The binder covers a patch of loops and strands on a DUF3560 domain-containing protein from an unclassified Deinococcus. The patch offers exposed aromatic rings and a proline, bordered by charged side chains.

Target sequence: NMRKAVEEDKLADYWRGRALGAERRARQKSDPGVVRRRIGRLQEQLRVHERTLAQAPDNRYAQRWHEHLTLRIAFEEGRLASLNPEPFAPLTAYQKGDVVVHKRYGKCQVISVGRVNLKIRQLEGPTRGWEWAAPPHEVKPWTEPQPQPE

The starting design is a helical minibinder of 73 residues: QKKLSKKQEKKLKKAVKSLAKIGDTYPDSKKAQKLFKKAIKFLKKRASKLKSVAELEEVYSELFDNVAQQLNQ

Predicted starting complex, target first:
């Protein structure tokens, strides 16, 4: 059992390392995806302070953070624009049932359209059937090949 | 209909334990905990359709990479 426990710990460390490695690679790249995710985190923090201000408009702590986060988001949006990111279809372009292509996981089907993300299900690959919420900048509409006219 | 081999069962048990252990390292994140629980359920359900330990490892790797990207959001 000690040998088995050691092997299980090594497997857990391997998977933890893969998760941390993926996170580190995303942070180290100056690409639009990294900047978009950072903006999303800042917007989520901004919403927290907006809720505080809705209940306590004179809360000076929330006022200062709201101002800071607003400026920080504007800065990051400028950085995103300077990277000339590839455009992507907005959430309103999708509906339940659509087939999309995820840049990493291939063909997926839209299960529902959320406020910020698309809930999609993988149609192919080892994890076909797996569902998760993906941001719209990670997918493209899929178009079935058309027969060529003669 | 496929039954898991003893090798596949052993690997699946280790995989489930590993995902549960990793999920426990996020005690303050209900989203992470739910995500790892969902991943464990998916893996158990998928495992009955797999033919080899190698296929199980592929599902593992892809599932874990997807979970990791979601934790990065």
């Amino acid at each position: 059992n000690m040998r088995k426990a050691v092997e299980e710990d090594k497997l857990a460390d391997y998977w933890r390392g893969r998760a941390l490695g993926a996170e580190r690679r995303a942070r180290q790249k100056s690409d639009p995806g990294v900047v978009r995710r950072r903006i999303g985190r800042l917007q989520e923090q901004l919403r927290v302070h907006e809720r505080t201000l809705a209940q306590a408009p004179d809360n000076r702590y929330a006022q200062r953070w709201h101002e800071h986060l607003t400026l920080r988001i504007a800065f990051e949006e400028g950085r995103l624009a300077s990277l000339n990111p590839e455009p992507f279809a907005p959430l309103t372009a999708y509906q339940k049932g659509d087939v999309v292509v995820h840049k990493r996981y291939g063909k997926c089907q839209v299960i529902s359209v959320g406020r910020v993300n698309l809930k999609i299900r993988q149609l192919e690959g080892p994890t076909r059937g797996w569902e998760w919420a993906a941001p719209p900048h990670e997918v493209k509409p899929w178009t079935e090949p058309q027969p060529q006219p003669e | 209909q496929k039954k898991l081999s003893k090798k596949q069962e052993k690997k699946l048990k280790k995989a489930v334990k590993s995902l549960a252990k990793i999920g426990d390292t996020y005690p303050d994140s209900k989203k992470a905990q739910k995500l790892f629980k969902k991943a464990i359920k998916f893996l158990k359900k998928r495992a009955s359709k797999l033919k080899s330990v190698a296929e199980l490892e592929e599902v593992y790797s892809e599932l874990f990479d997807n979970v990791a990207q979601q934790l990065n959001q």

Its second and third helices lie over the target's Pro126 to Trp132 stretch and the neighbouring Arg104 and Tyr105. All structures and binding effects here are computed; none is measured. Each design is compared with the baseline, the best design so far.

## Design 1: N66Y

Binder Asn66, on helix 3, nestles against the target's Tyr105, Trp130 and Trp132 and hydrogen-bonds to Trp130. Following N66Y, predicted binding is sharply reduced. No reliable bound arrangement emerges, perhaps because tyrosine is too bulky for a space already lined with rings.

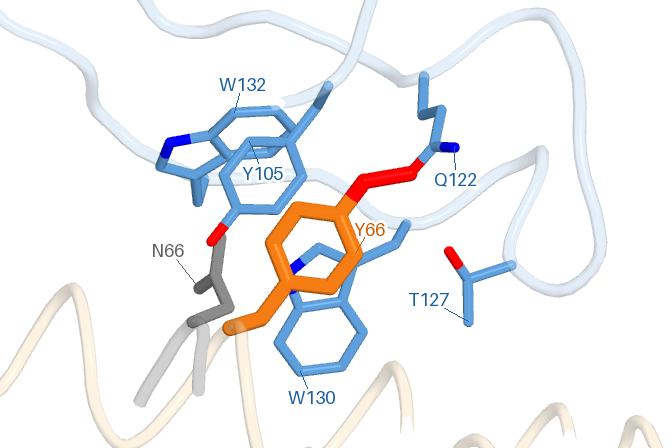
N66Y near target Tyr105, Trp130 and Trp132, with the old side chain gray, the new one orange and target residues blue. Only one of the repeated predictions is pictured each time, with dashes for its possible hydrogen bonds; the text counts only contacts that most of the models share.

## Design 2: R46L/F64L

Binder Arg46, on helix 2, hydrogen-bonds to the backbone of target Pro126 and lies against Arg128 despite their like charges. Binder Phe64, on helix 3, only grazes target Arg16. Predicted affinity with R46L/F64L is much worse, and the binder's placement becomes uncertain. Leucine cannot make the arginine's hydrogen bond, but this design cannot separate the two changes.

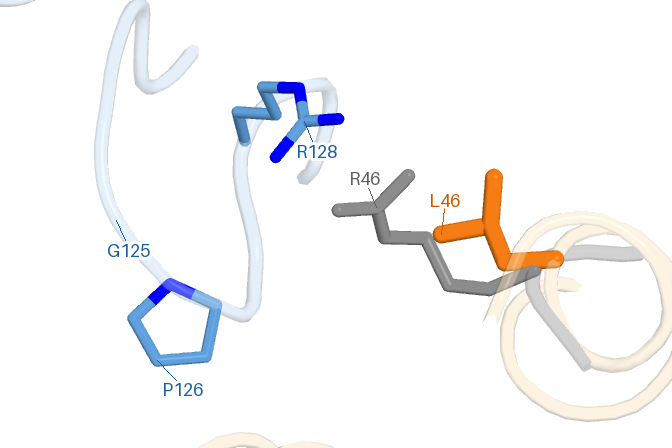
R46L beside target Gly125, Pro126 and Arg128.

## Design 3: N66L

This change replaces the binder asparagine that hydrogen-bonds to target Trp130. The binder carrying N66L roughly matches the baseline in predicted binding. It shifts, setting Leu66 against target Thr127 and Trp130. Binder Gln70 picks up a hydrogen bond to Trp130, while binder Asp65 loses its salt bridge to target Arg104. Leucine is close to asparagine in size, and the new contacts may offset those lost. Asn66 stays.

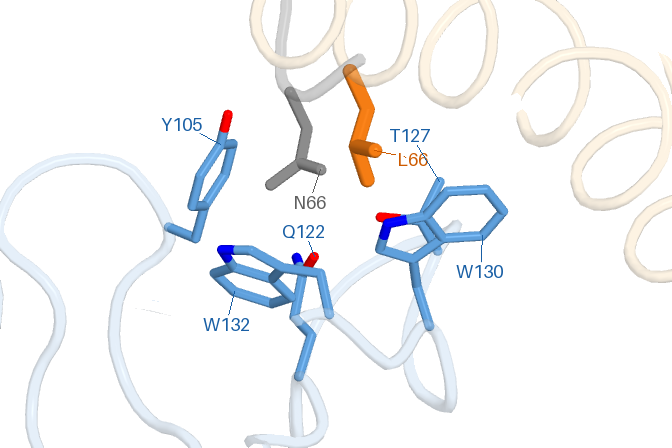
N66L among target Tyr105, Thr127, Trp130 and Trp132.

## Design 4: F42N

Binder Phe42, on helix 2, rests across target Thr127, Gly129 and Trp130. F42N is likely a major setback, with no dependable model of the complex. Glycine leaves the backbone exposed for a flat ring to cover, and a small polar amide probably cannot do that job.

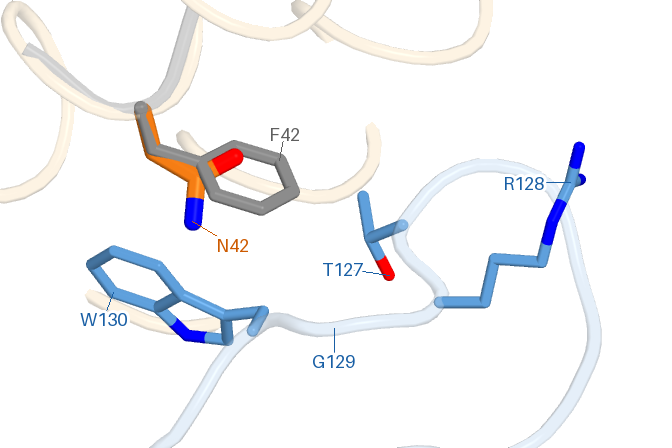
F42N over target Thr127, Gly129 and Trp130.

## Design 5: R46Y

Here binder Arg46, which reaches the backbone of target Pro126, changes alone. With R46Y in place, binding is predicted to be far weaker than for the baseline, and the binder finds no clear seat. Tyrosine can donate a hydrogen bond, but its rigid ring may not deliver it where the flexible arginine does.

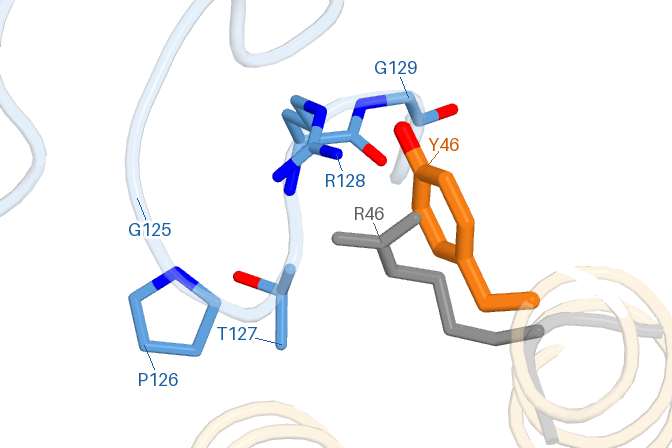
R46Y beside the target loop from Gly125 to Gly129.

## Design 6: L35M

Binder Leu35, on helix 2, leans on target Trp130. Following L35M, the modelled complex shows severely impaired binding and no well-defined geometry. Methionine is also hydrophobic, so the contacts do not explain so large a loss; leucine's particular shape may matter.

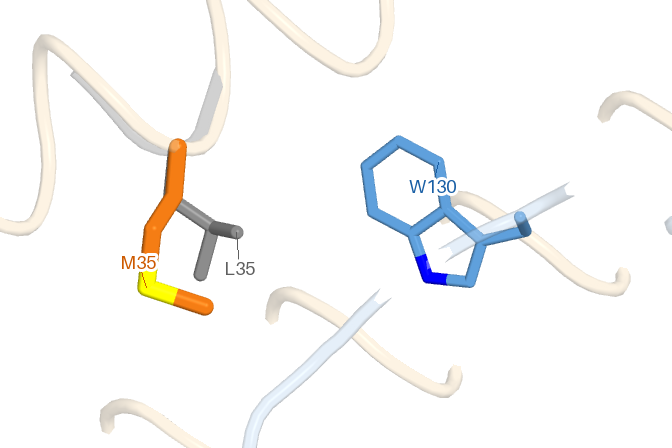
L35M next to target Trp130.

## Design 7: L35V/A39V

Binder Leu35 lies against target Trp130, which Ala39, one helical turn along, only brushes. Following L35V/A39V, predicted binding is reduced. The binder sits differently, with Val35 on target Leu11 and Val39 on target Trp15. The valines may fit poorly around Trp130, although neither can be blamed individually.

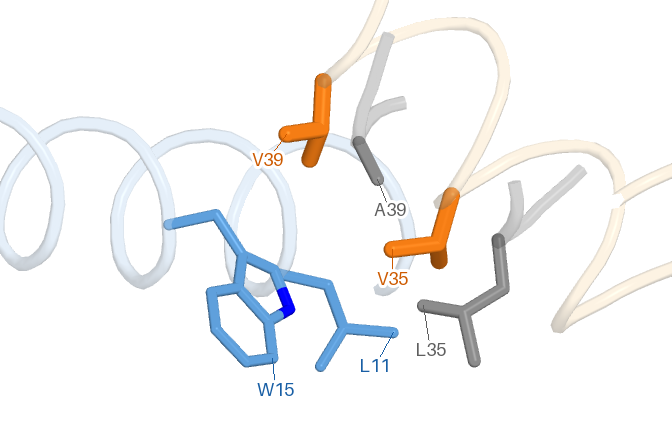
L35V/A39V with target Leu11 and Trp15.

## Design 8: R46E

R46E reverses the charge of binder Arg46, which sits near target Arg128 and bonds to the Pro126 backbone. Predicted affinity worsens greatly, and no convincing complex forms in the model. Charge alone would favor glutamate, but it cannot donate a hydrogen bond to a backbone carbonyl. Together with the leucine and tyrosine designs, this suggests that a long, well-placed donor matters more than relieving repulsion.

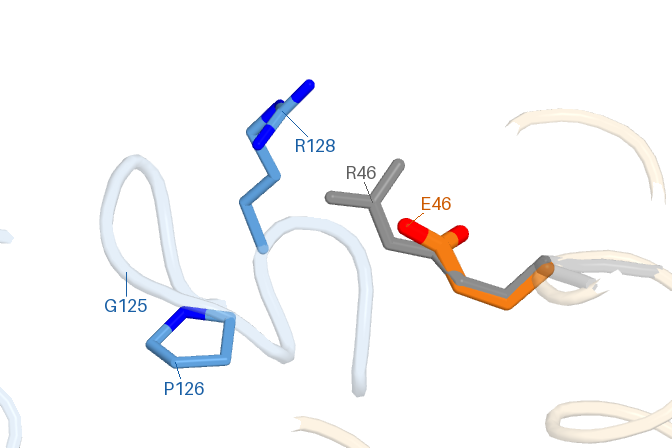
R46E near target Gly125, Pro126 and Arg128.

## Design 9: K31Y

Binder Lys31, on helix 2, has no lasting contact with the target. The binder carrying K31Y is predicted to bind about as well as the baseline. Tyr31 finds no steady partner either, which probably explains the indifference, though binder Gln73 now touches target Arg37. The starting design remains the baseline.

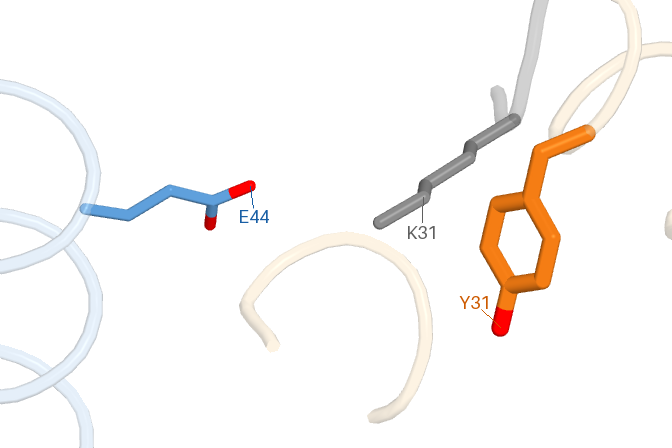
K31Y with target Glu44.

## Design 10: E62I

Binder Glu62, on helix 3, lies against target Pro126. E62I is likely an improvement. Ile62 covers both Pro126 and Thr127, binder Leu63 also reaches Thr127, and binder Gln73 touches target Arg37, although the Asp65 salt bridge to target Arg104 is lost. A proline ring and a threonine methyl plausibly suit a hydrocarbon better than a carboxylate, which is costly to strip of water. This design becomes the baseline.

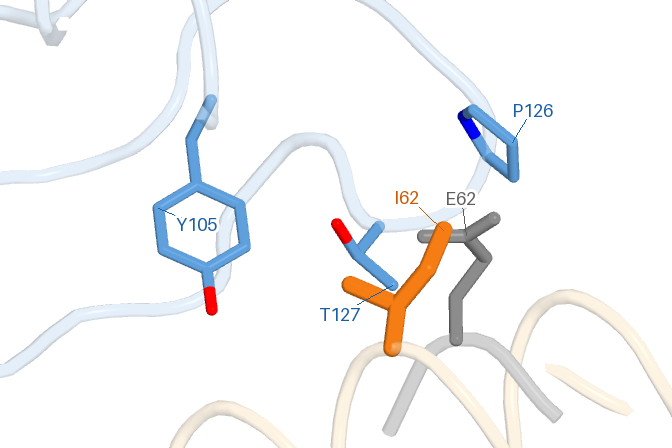
E62I beside target Tyr105, Pro126 and Thr127.

## Design 11: A54K/Q69R

On binder helix 3, Ala54 makes no consistent target contact, and Gln69 just skims target Arg104 and Tyr105. With A54K/Q69R in place, predicted binding is stronger than for the baseline. The binder shifts, and Arg69 forms a salt bridge with target Glu138 while lying against Arg104, despite the positive charges of that residue and nearby target Arg37. Binder Asp65 regains its salt bridge to Arg104 and hydrogen-bonds to Tyr105.

Lys54 stays clear of the target. The new polar network is a plausible cause, but neither change is tested alone. Both join E62I in the baseline.

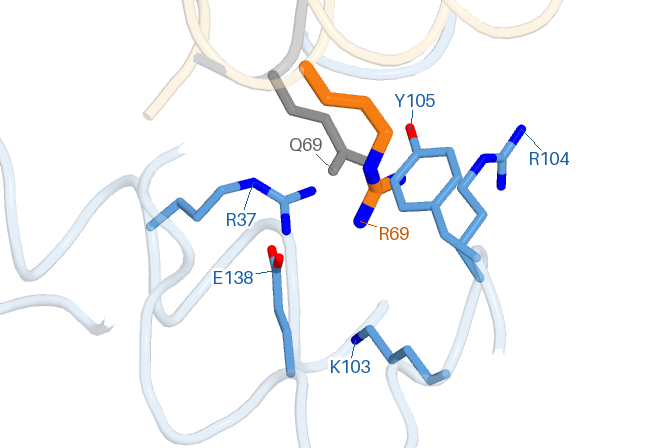
Q69R among target Arg37, Arg104, Tyr105 and Glu138.

## Design 12: N66D

N66D puts a carboxylate in place of the amide of binder Asn66, between target Tyr105, Trp130 and Trp132. The complex shows greatly impaired predicted binding, and its arrangement is unresolved. Size hardly changes, so burying a charge among the rings is the likely cost. With leucine tolerated and tyrosine not, the site seems to need something compact and neutral.

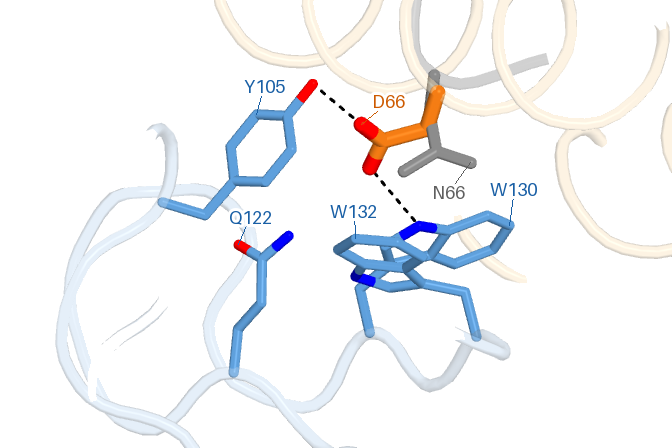
N66D among target Tyr105, Trp130 and Trp132.

## Design 13: K38M

Binder Lys38, on helix 2, lies along target Trp130 and hydrogen-bonds to the backbone of Glu131. Following K38M, predicted binding is essentially unaltered. The binder moves somewhat, and Met38 keeps the Trp130 contact without the hydrogen bond. The long nonpolar stretch common to both side chains may be what counts. The baseline keeps Lys38.

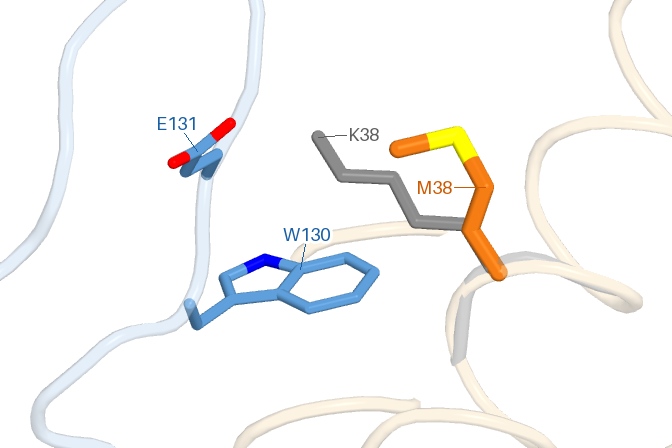
K38M beside target Trp130 and Glu131.

## Design 14: L63S

Binder Leu63, on helix 3, touches target Thr127 and Trp130. Predicted affinity with L63S falls steeply, and the binder cannot be placed with any assurance. Serine is short and polar, and probably leaves a gap where leucine fits closely.

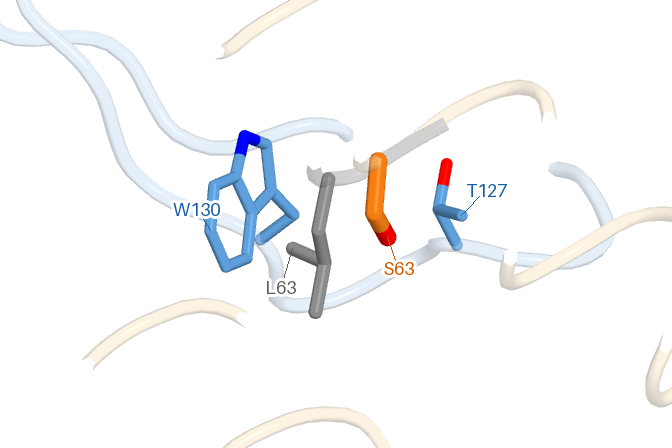
L63S next to target Thr127 and Trp130.

## Design 15: V59A

Binder Val59, on helix 3, contacts target Pro126 and Thr127 in the baseline. The binder carrying V59A outperforms the baseline in predicted binding. Ala59 touches only Pro126, but the binder resettles: its Arg46 adds a hydrogen bond to the backbone of target Gly125, its Leu50 meets Pro126, and its Arg69 forms a salt bridge with target Glu77. The smaller side chain may let the target loop sit more snugly, and alanine also favors a helix more than valine does. V59A is carried into the baseline.

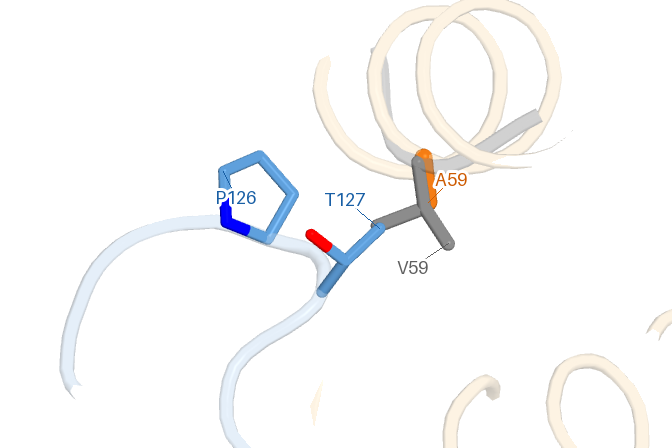
V59A beside target Pro126 and Thr127.

## Design 16: L63W

L63W enlarges binder Leu63, the side chain against target Thr127 and Trp130. It is likely a severe setback, leaving no trustworthy bound structure. The indole probably overfills the space that serine underfills, so size seems to matter along with hydrophobicity.

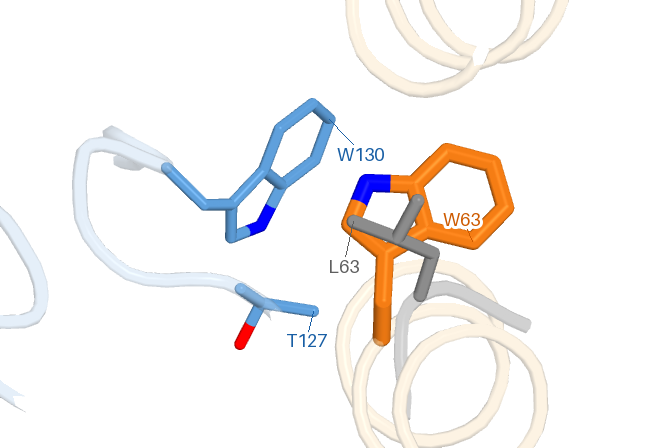
L63W next to target Thr127 and Trp130.

## What the target wants

The best design carries A54K/V59A/E62I/Q69R. It is predicted to bind far better than the starting design, with a confidently modelled interface.

Final sequence: QKKLSKKQEKKLKKAVKSLAKIGDTYPDSKKAQKLFKKAIKFLKKRASKLKSVKELEEAYSILFDNVARQLNQ

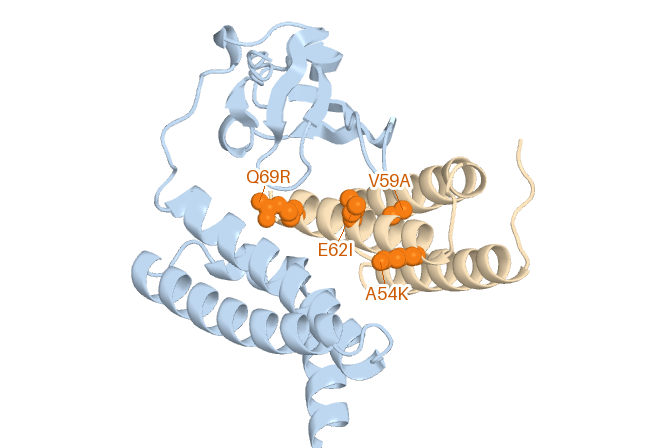
The whole final complex, with the target pale blue, the binder pale orange and side chains that differ from the start as orange spheres.

The predictions favor close nonpolar packing around target Trp130 and the Pro126 to Gly129 loop. On the binder, that means a flat ring at Phe42, a medium-sized hydrocarbon at Leu63, isoleucine over glutamate at 62, and a small alanine at 59. Position 38 accepts lysine or methionine along Trp130. Leucine is best kept at 35, even though it is not among the final design's clear contacts.

The polar positions need the right reach and size. Binder Arg46 is favored as a long donor to the backbone of target Gly125 and Pro126. Position 66 suits a compact, neutral side chain among the target's rings, whether asparagine or leucine. At the rim, binder Asp65 pairs with target Arg104 and Tyr105, and binder Arg69 reaches a target glutamate, though their separate contributions are untested.

The predictions argue against large rings at binder positions 63 and 66, small polar residues at 42 and 63, a negative charge at 66, and giving up Arg46 merely because the target has a positive charge nearby.